# A helical minibinder against a bacterial HIT protein

One histidine stands out at this site: the middle member of the histidine triad that gives HIT proteins their name. The target is a bacterial HIT domain-containing protein, and a 67-residue minibinder lays its second helix across it. Every structure and outcome here comes from prediction, with no binding measured.

Target: MSDCVFCKIISGDIPSHKLYEDDVTLAFLDIHPVNAGHVLIVPKAHFENFAQTPKETVAALMDLSQRLAPAVLKAVGADAFNLSTNNGRAAGQLIAHTHFHLIPRFPTDGHKMWHGSDEHQDFAAVALKIKECVGRSA

Starting binder: HEDMKKDPKYRKYIKDVLYYSVLTKLENLAMMMNELREKGLENSEEYKKYEKRYKELEKQKEELEAQ

The two are predicted to dock like this:
Amino acid sequence: MSDCVFCKIISGDIPSHKLYEDDVTLAFLDIHPVNAGHVLIVPKAHFENFAQTPKETVAALMDLSQRLAPAVLKAVGADAFNLSTNNGRAAGQLIAHTHFHLIPRFPTDGHKMWHGSDEHQDFAAVALKIKECVGRSA
Amino acid sequence: HEDMKKDPKYRKYIKDVLYYSVLTKLENLAMMMNELREKGLENSEEYKKYEKRYKELEKQKEELEAQ
């Protein structure tokens, strides 16, 4: 997409600190990182979110994430990381181009991802509804 | 470099870089605000500071999108 900022980074129209690049994927530093070494990992082809990204591209993104994580952790002196992808406005996605966040974590960084809920639900009914939707999409 | 600031191509480049910066700040700020909300700290001075910054960045995002 010509208006997509990640497409412009991929084309070189917006500069970045690239860590790895091949024909399918690009990894570069987040310029306003949550923690030191925060990496963004994206497909070169434009897909709006994870669900729309082809299986082969998802595999390439995961392979790159797996290979980069140890190097990133070593470089910034971290023992832990989060790998996440936000899909949809409610989940915090502002850039409509599939991207993974690789975020190094430190014991005292003060960040938490989610708080659990005690709210009761009918697990069997929910599971059944999901199974029906999965079979229908197949 | 002052003369480049009037070039339409240069102005588009600067807009694109700024837009990317604003979007990145918004995504990461949203994550930090969510953490405070999960802790029940929506009324804290820290949350109010982040919320004010978020609104400023949203306005800037909208201005850039209107150009």

Each variant is compared with the template, the best design so far. Mutated residues are always the binder's.

## The histidines and their neighbors

Q: Do Ser21 to Val, Glu27 to Ala and Lys59 to Glu improve or spoil predicted binding? Ser21 hydrogen-bonds to target His32, and Lys59 has no lasting contact. Glu27 lies against target Gln93 and Leu94, hydrogen-bonding to His99 and the Leu94 and Ile95 backbone.

A: They spoil it badly, leaving no reliable pose. Lost hydrogen bonds are a plausible cause, though the mutations cannot be separated here.

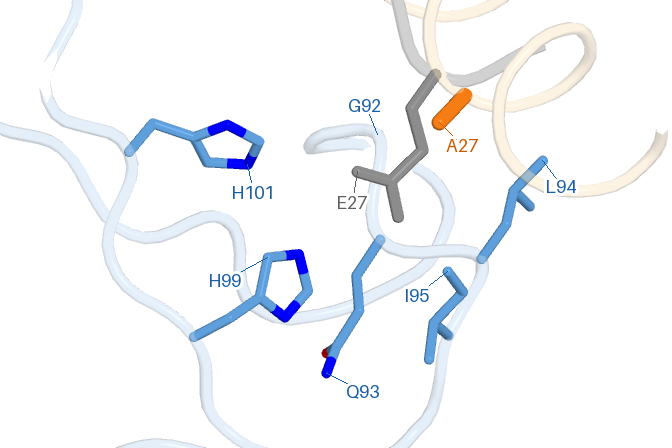
Glu27 to Ala near Leu94, Ile95 and His99, with the old side chain gray, the new one orange and target residues blue. The close-ups each come from a single predicted structure, whose polar contacts are dashed; the text counts only contacts that most of the models share.

Q: What happens with Asn28 to Gln? Asn28 touches target Val34 and hydrogen-bonds to Asp30 and the His32 backbone.

A: Predicted binding stays put, and so does the template. The longer amide gives up Asp30 but bonds to the backbone of both His32 and Pro33, apparently an even trade.

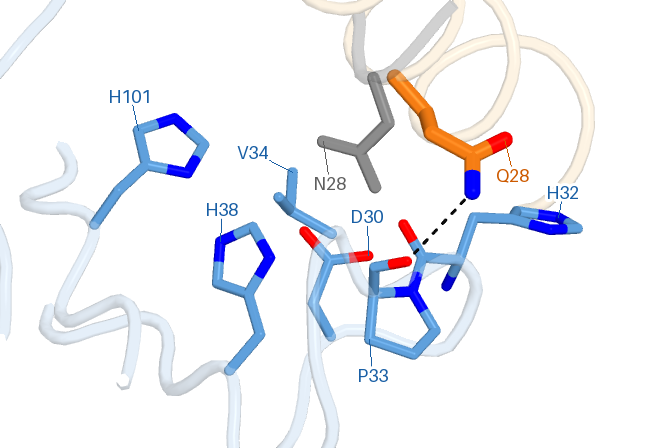
Asn28 to Gln near target Asp30, His32 and Pro33.

## The hydrophobic patch and its rim

Q: Does Tyr20 to Arg reduce predicted affinity? Tyr20 nestles among target Val5, Phe6, Ile9, Ile14 and Ile31.

A: Yes, sharply, and the binder's placement becomes uncertain. Burying a charge among these greasy side chains is probably costly.

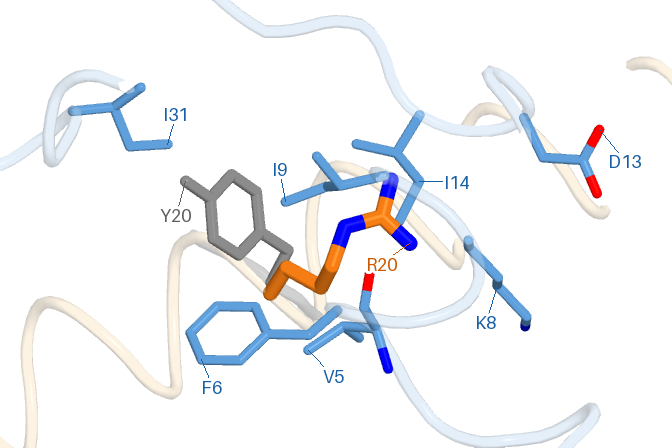
Tyr20 to Arg, overlaid on the template's pose, near target Val5, Phe6 and Ile31.

Q: Do Asp16 to Phe, Thr24 to Glu and Glu35 to Arg help or hurt? Asp16 touches target Ile14 and forms a salt bridge with Lys8. Thr24 rests on His32, while Glu35 touches Lys112 and bonds to its backbone.

A: They hurt predicted binding, and no dependable pose emerges. Losing the salt bridge may contribute, but no single mutation can be blamed.

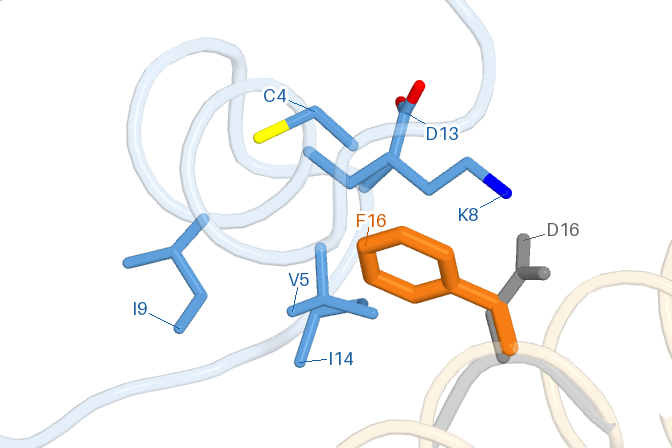
Asp16 to Phe, overlaid on the template's pose, near target Lys8 and Ile14.

## His32 and the Leu94 loop

Q: What follows from Ser21 to Leu with Glu27 to Ser? The originals bond to target His32 and to the Leu94 loop and His99, respectively.

A: Predicted binding decreases, with no settled pose. Leucine cannot hydrogen-bond through its side chain, and serine is probably too short to replace glutamate.

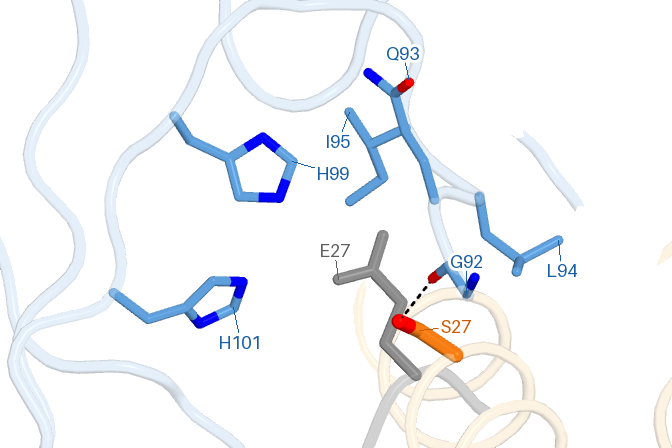
Glu27 to Ser near target Leu94, Ile95 and His99.

Q: Does Glu27 to Met alone, at the contact with target His99 and the loop backbone, lower affinity?

A: Yes, predicted affinity falls steeply and the pose is unresolved. Methionine has similar reach but no carboxylate, suggesting that filling the space is not enough.

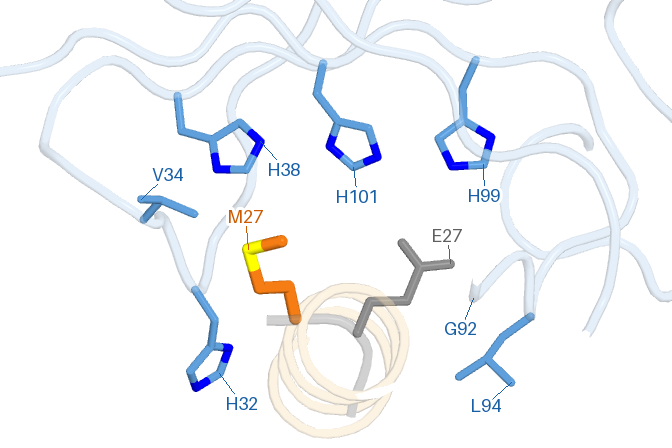
Glu27 to Met near target Leu94, His99 and His101.

Q: Does Ser21 to Tyr with Glu27 to Ser, again at target His32 and the loop, improve or spoil things?

A: It spoils predicted binding, and the model cannot place the binder firmly. Tyrosine restores a hydroxyl, but on a much bulkier side chain, and the carboxylate is still missing.

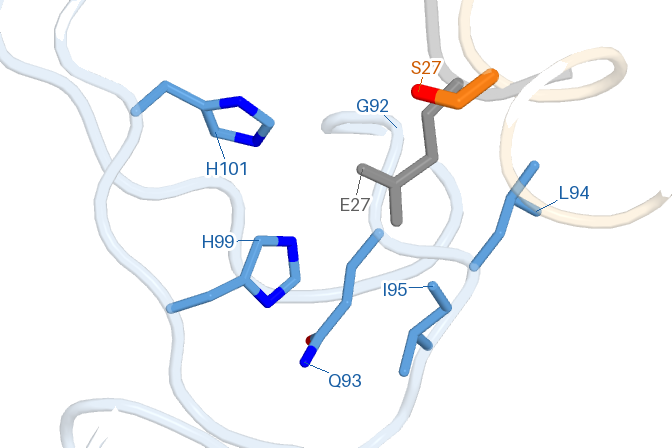
Glu27 to Ser near target Gln93, Leu94 and His99.

Q: What does Ser21 to Val do by itself, where serine bonds to target His32?

A: Predicted binding decreases and the pose becomes doubtful. Even this small nonpolar replacement has a cost, so the serine hydroxyl probably matters.

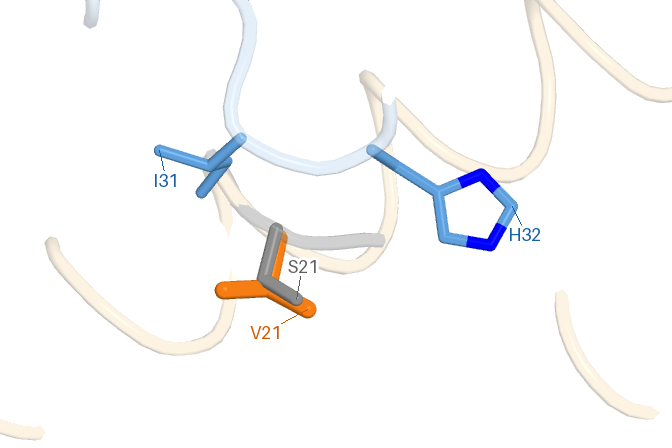
Ser21 to Val near target Ile31 and His32.

Q: Does Glu27 to Met with Glu35 to Arg weaken binding? These glutamates hold the target backbone at Leu94 and Ile95, and at Lys112.

A: Yes, the predicted loss is large, with no trustworthy pose. Met27 alone does similar damage, so this says little about Arg35.

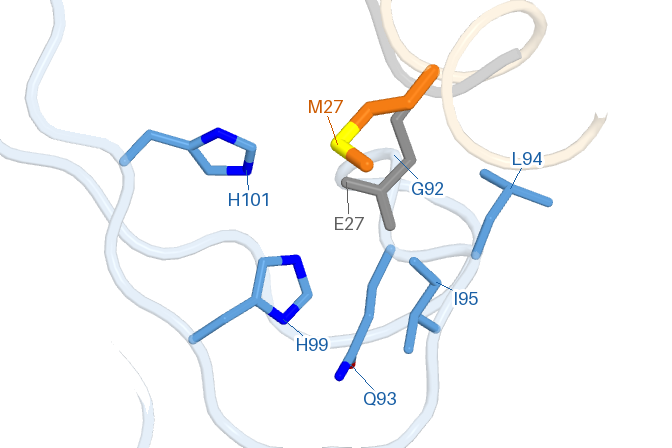
Glu27 to Met, overlaid on the template's pose, near target Leu94, Ile95 and His99.

Q: Does Glu27 to Tyr help or hurt at the contact with target His99 and the loop?

A: It hurts predicted binding greatly, and no clear pose forms. A phenol presumably cannot match the way a carboxylate accepts bonds from neighboring backbone NH groups.

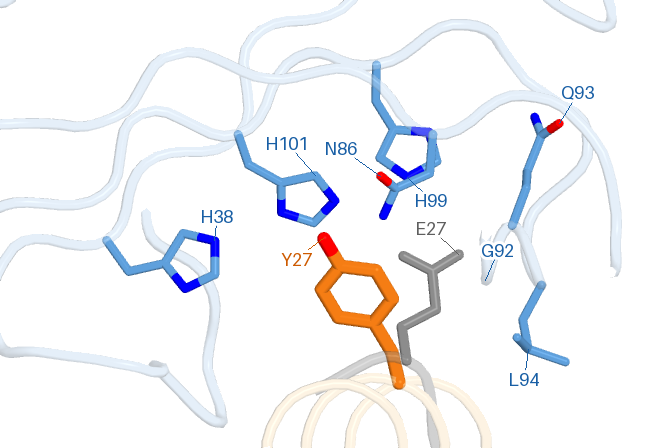
Glu27 to Tyr, overlaid on the template's pose, near target Leu94, His99 and His101.

## The Lys112 loop

Q: What happens with Glu35 to Asn, where glutamate touches target Lys112 and bonds to its backbone?

A: Predicted binding holds level, and the template is unchanged. Asparagine keeps both interactions and also touches Met113, so that backbone bond seems not to need a charge.

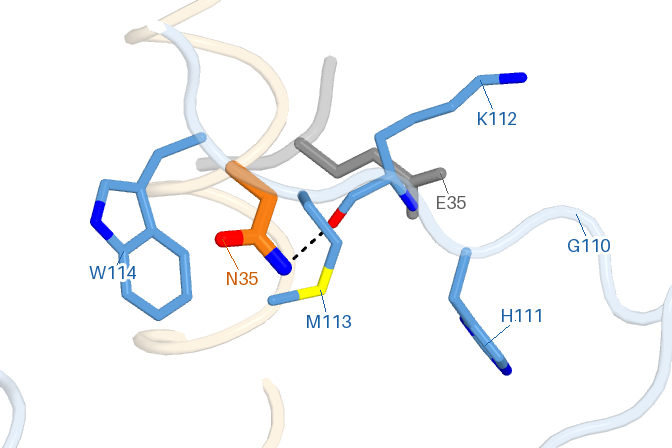
Glu35 to Asn near target Lys112 and Met113.

## Around Val5 and Ile14

Q: Does Tyr20 to His, in the target's hydrophobic patch, reduce affinity?

A: Yes, predicted affinity drops heavily, without a convincing pose. Histidine keeps a ring but is probably too polar for these neighbors.

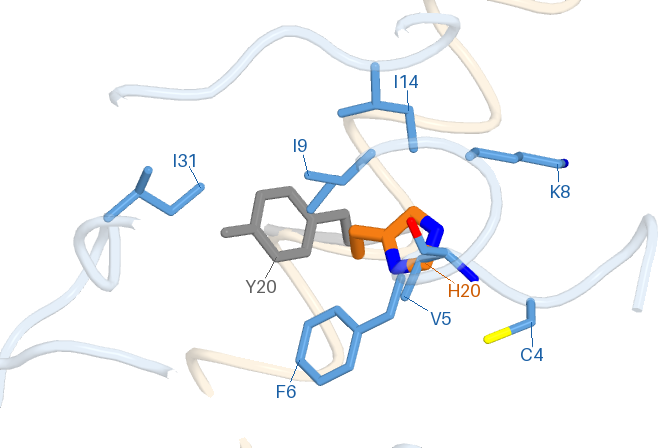
Tyr20 to His, overlaid on the template's pose, near target Val5, Phe6 and Ile31.

Q: Do Asp16 to Pro and Leu23 to Val improve or spoil binding? Asp16 pairs with target Lys8, and Leu23 touches Val5 and Ile95.

A: They spoil it severely in the prediction, leaving the pose uncertain. Proline removes the charge and may disrupt the helix, while valine has less reach; either could be responsible.

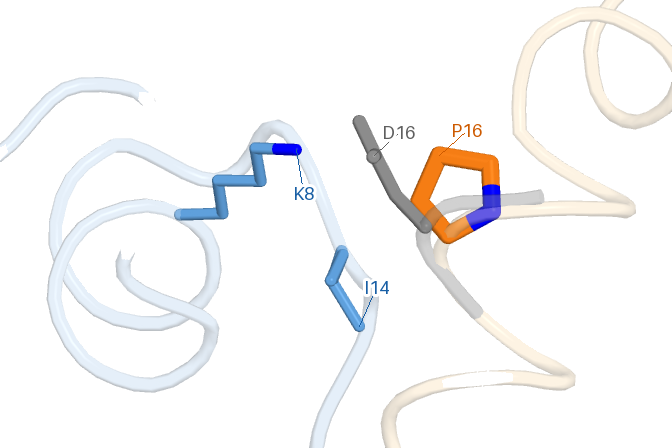
Asp16 to Pro near target Lys8 and Ile14.

## The charged edges

Q: What comes of Lys15 to Arg, Glu35 to Arg and Glu46 to Arg? Only Glu35 has a steady contact, with target Lys112.

A: Predicted binding increases, and this becomes the template. Arg15 forms a salt bridge with target Asp3, despite nearby Lys8. Arg35 merely grazes His111, Lys112 and Trp114, and Arg46 makes no stable contact. The bridge is a plausible contributor, but it is not tested alone.

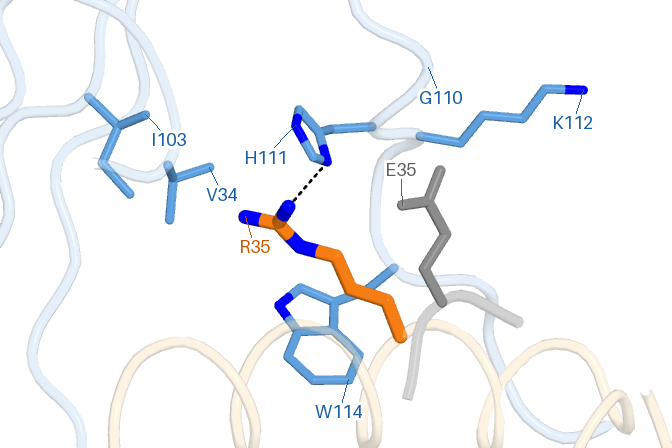
Glu35 to Arg near target His111, Lys112 and Trp114.

Q: Does Arg35 to Glu, reversing the mutation that skims target His111, Lys112 and Trp114, reduce affinity?

A: No, predicted affinity rises greatly, giving a new template that retains Arg15 and Arg46. Glu35 now forms a salt bridge with target Arg105, and binder Leu26 and Lys61 gain contact with Leu94. The previous gain apparently came despite Arg35.

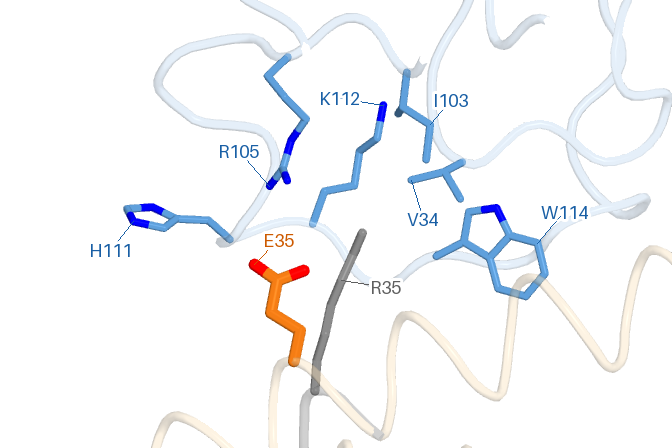
Arg35 to Glu near target Arg105 and Lys112.

## The center and flanks of the site

Q: Does Thr24 to Lys help or hurt, where threonine rests on target His32?

A: It hurts predicted binding badly. Lysine gains a salt bridge with target Asp30 and touches Ile31 and His32, but binder Glu27 loses its bonds to His99 and the Ile95 backbone. The new bridge seems to come at the expense of more valuable contacts.

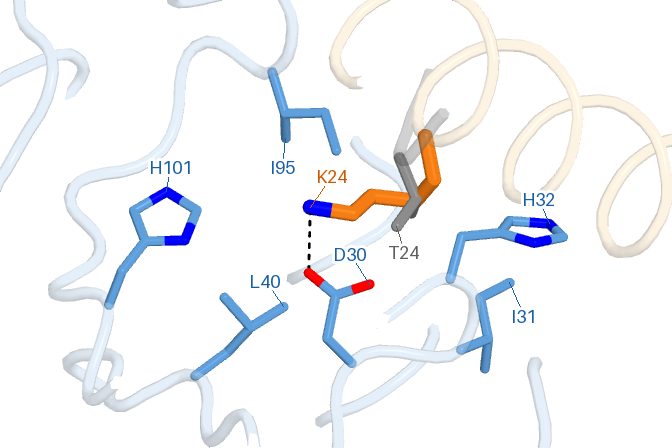
Thr24 to Lys near target Asp30, Ile31 and His32.

Q: What happens with Tyr20 to Leu and Lys49 to Trp? Tyr20 fills the hydrophobic patch, and Lys49, on the third helix, touches target Met113.

A: Predicted binding increases, and both mutations join the template. Leucine meets the same residues as tyrosine, suggesting that the patch needs nonpolar bulk more than a ring. Tryptophan covers Met113 and reaches His115. Either or both could explain the gain.

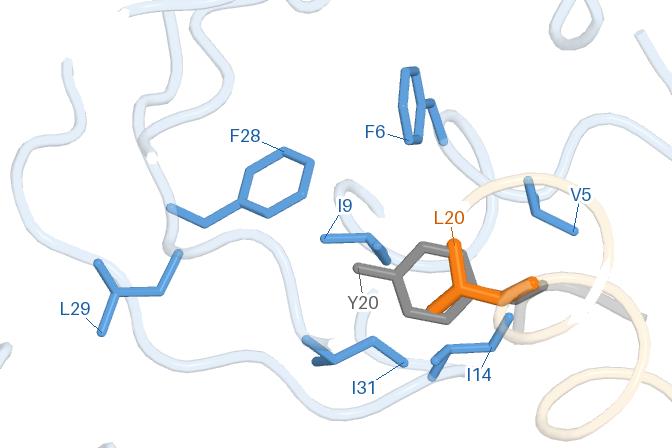
Tyr20 to Leu near target Val5, Phe6, Ile9, Ile14 and Ile31.

Q: Does Asn28 to Ile lower affinity? Asn28 bonds to target Asp30 and the His32 backbone, and now touches Trp114 as well as Val34.

A: Yes, predicted affinity falls sharply, with no reliable pose. Since glutamine is tolerated in the starting design, the missing amide is the likely reason.

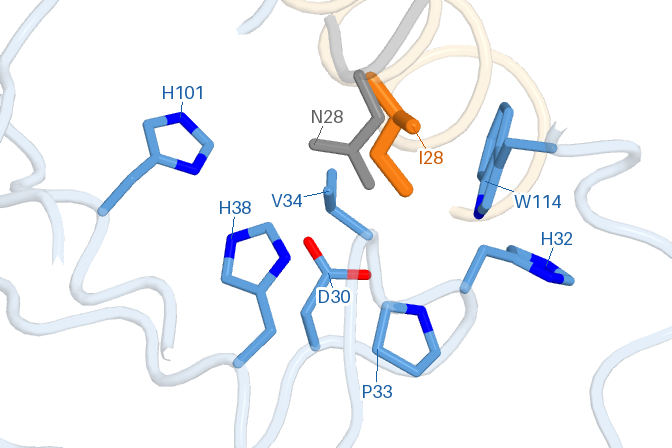
Asn28 to Ile, overlaid on the template's pose, near target Asp30, His32 and Val34.

## What this target wants

The best design carries Lys15 to Arg, Tyr20 to Leu, Glu46 to Arg and Lys49 to Trp. It is predicted to bind far better than the start, with a confidently modelled interface.

Final binder: HEDMKKDPKYRKYIRDVLYLSVLTKLENLAMMMNELREKGLENSERYKWYEKRYKELEKQKEELEAQ

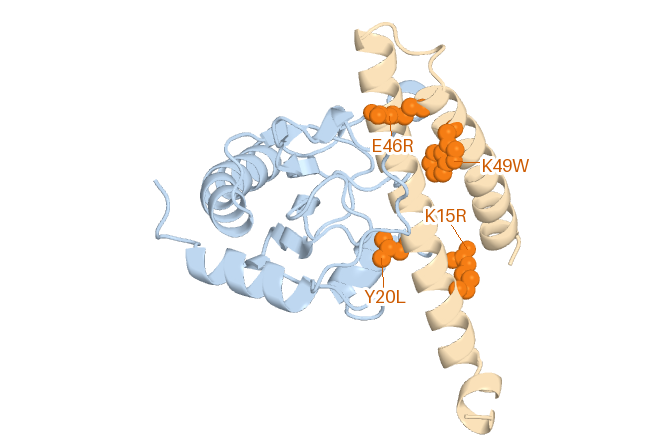
The final complex, with the target pale blue, the binder pale orange and mutated side chains as orange spheres.

The predictions favor a polar center on the binder: Glu27 against the target's Leu94 loop, His99 and His101, an amide at 28 for the His32 backbone, Ser21 for His32, and a compact Thr24. Beside it, position 20 needs a hydrophobic side chain such as leucine or tyrosine.

At the edges, they favor Glu35 facing target Arg105. The best model also pairs Arg15 with target Asp3 and Asp16 with Lys8, and sets Arg46 and Trp49 against Met113, though none of these is tested singly.

They argue against replacing Glu27, removing the hydrogen-bonding groups at 21 or 28, putting arginine or histidine at 20, and placing a positive charge at 24 or 35.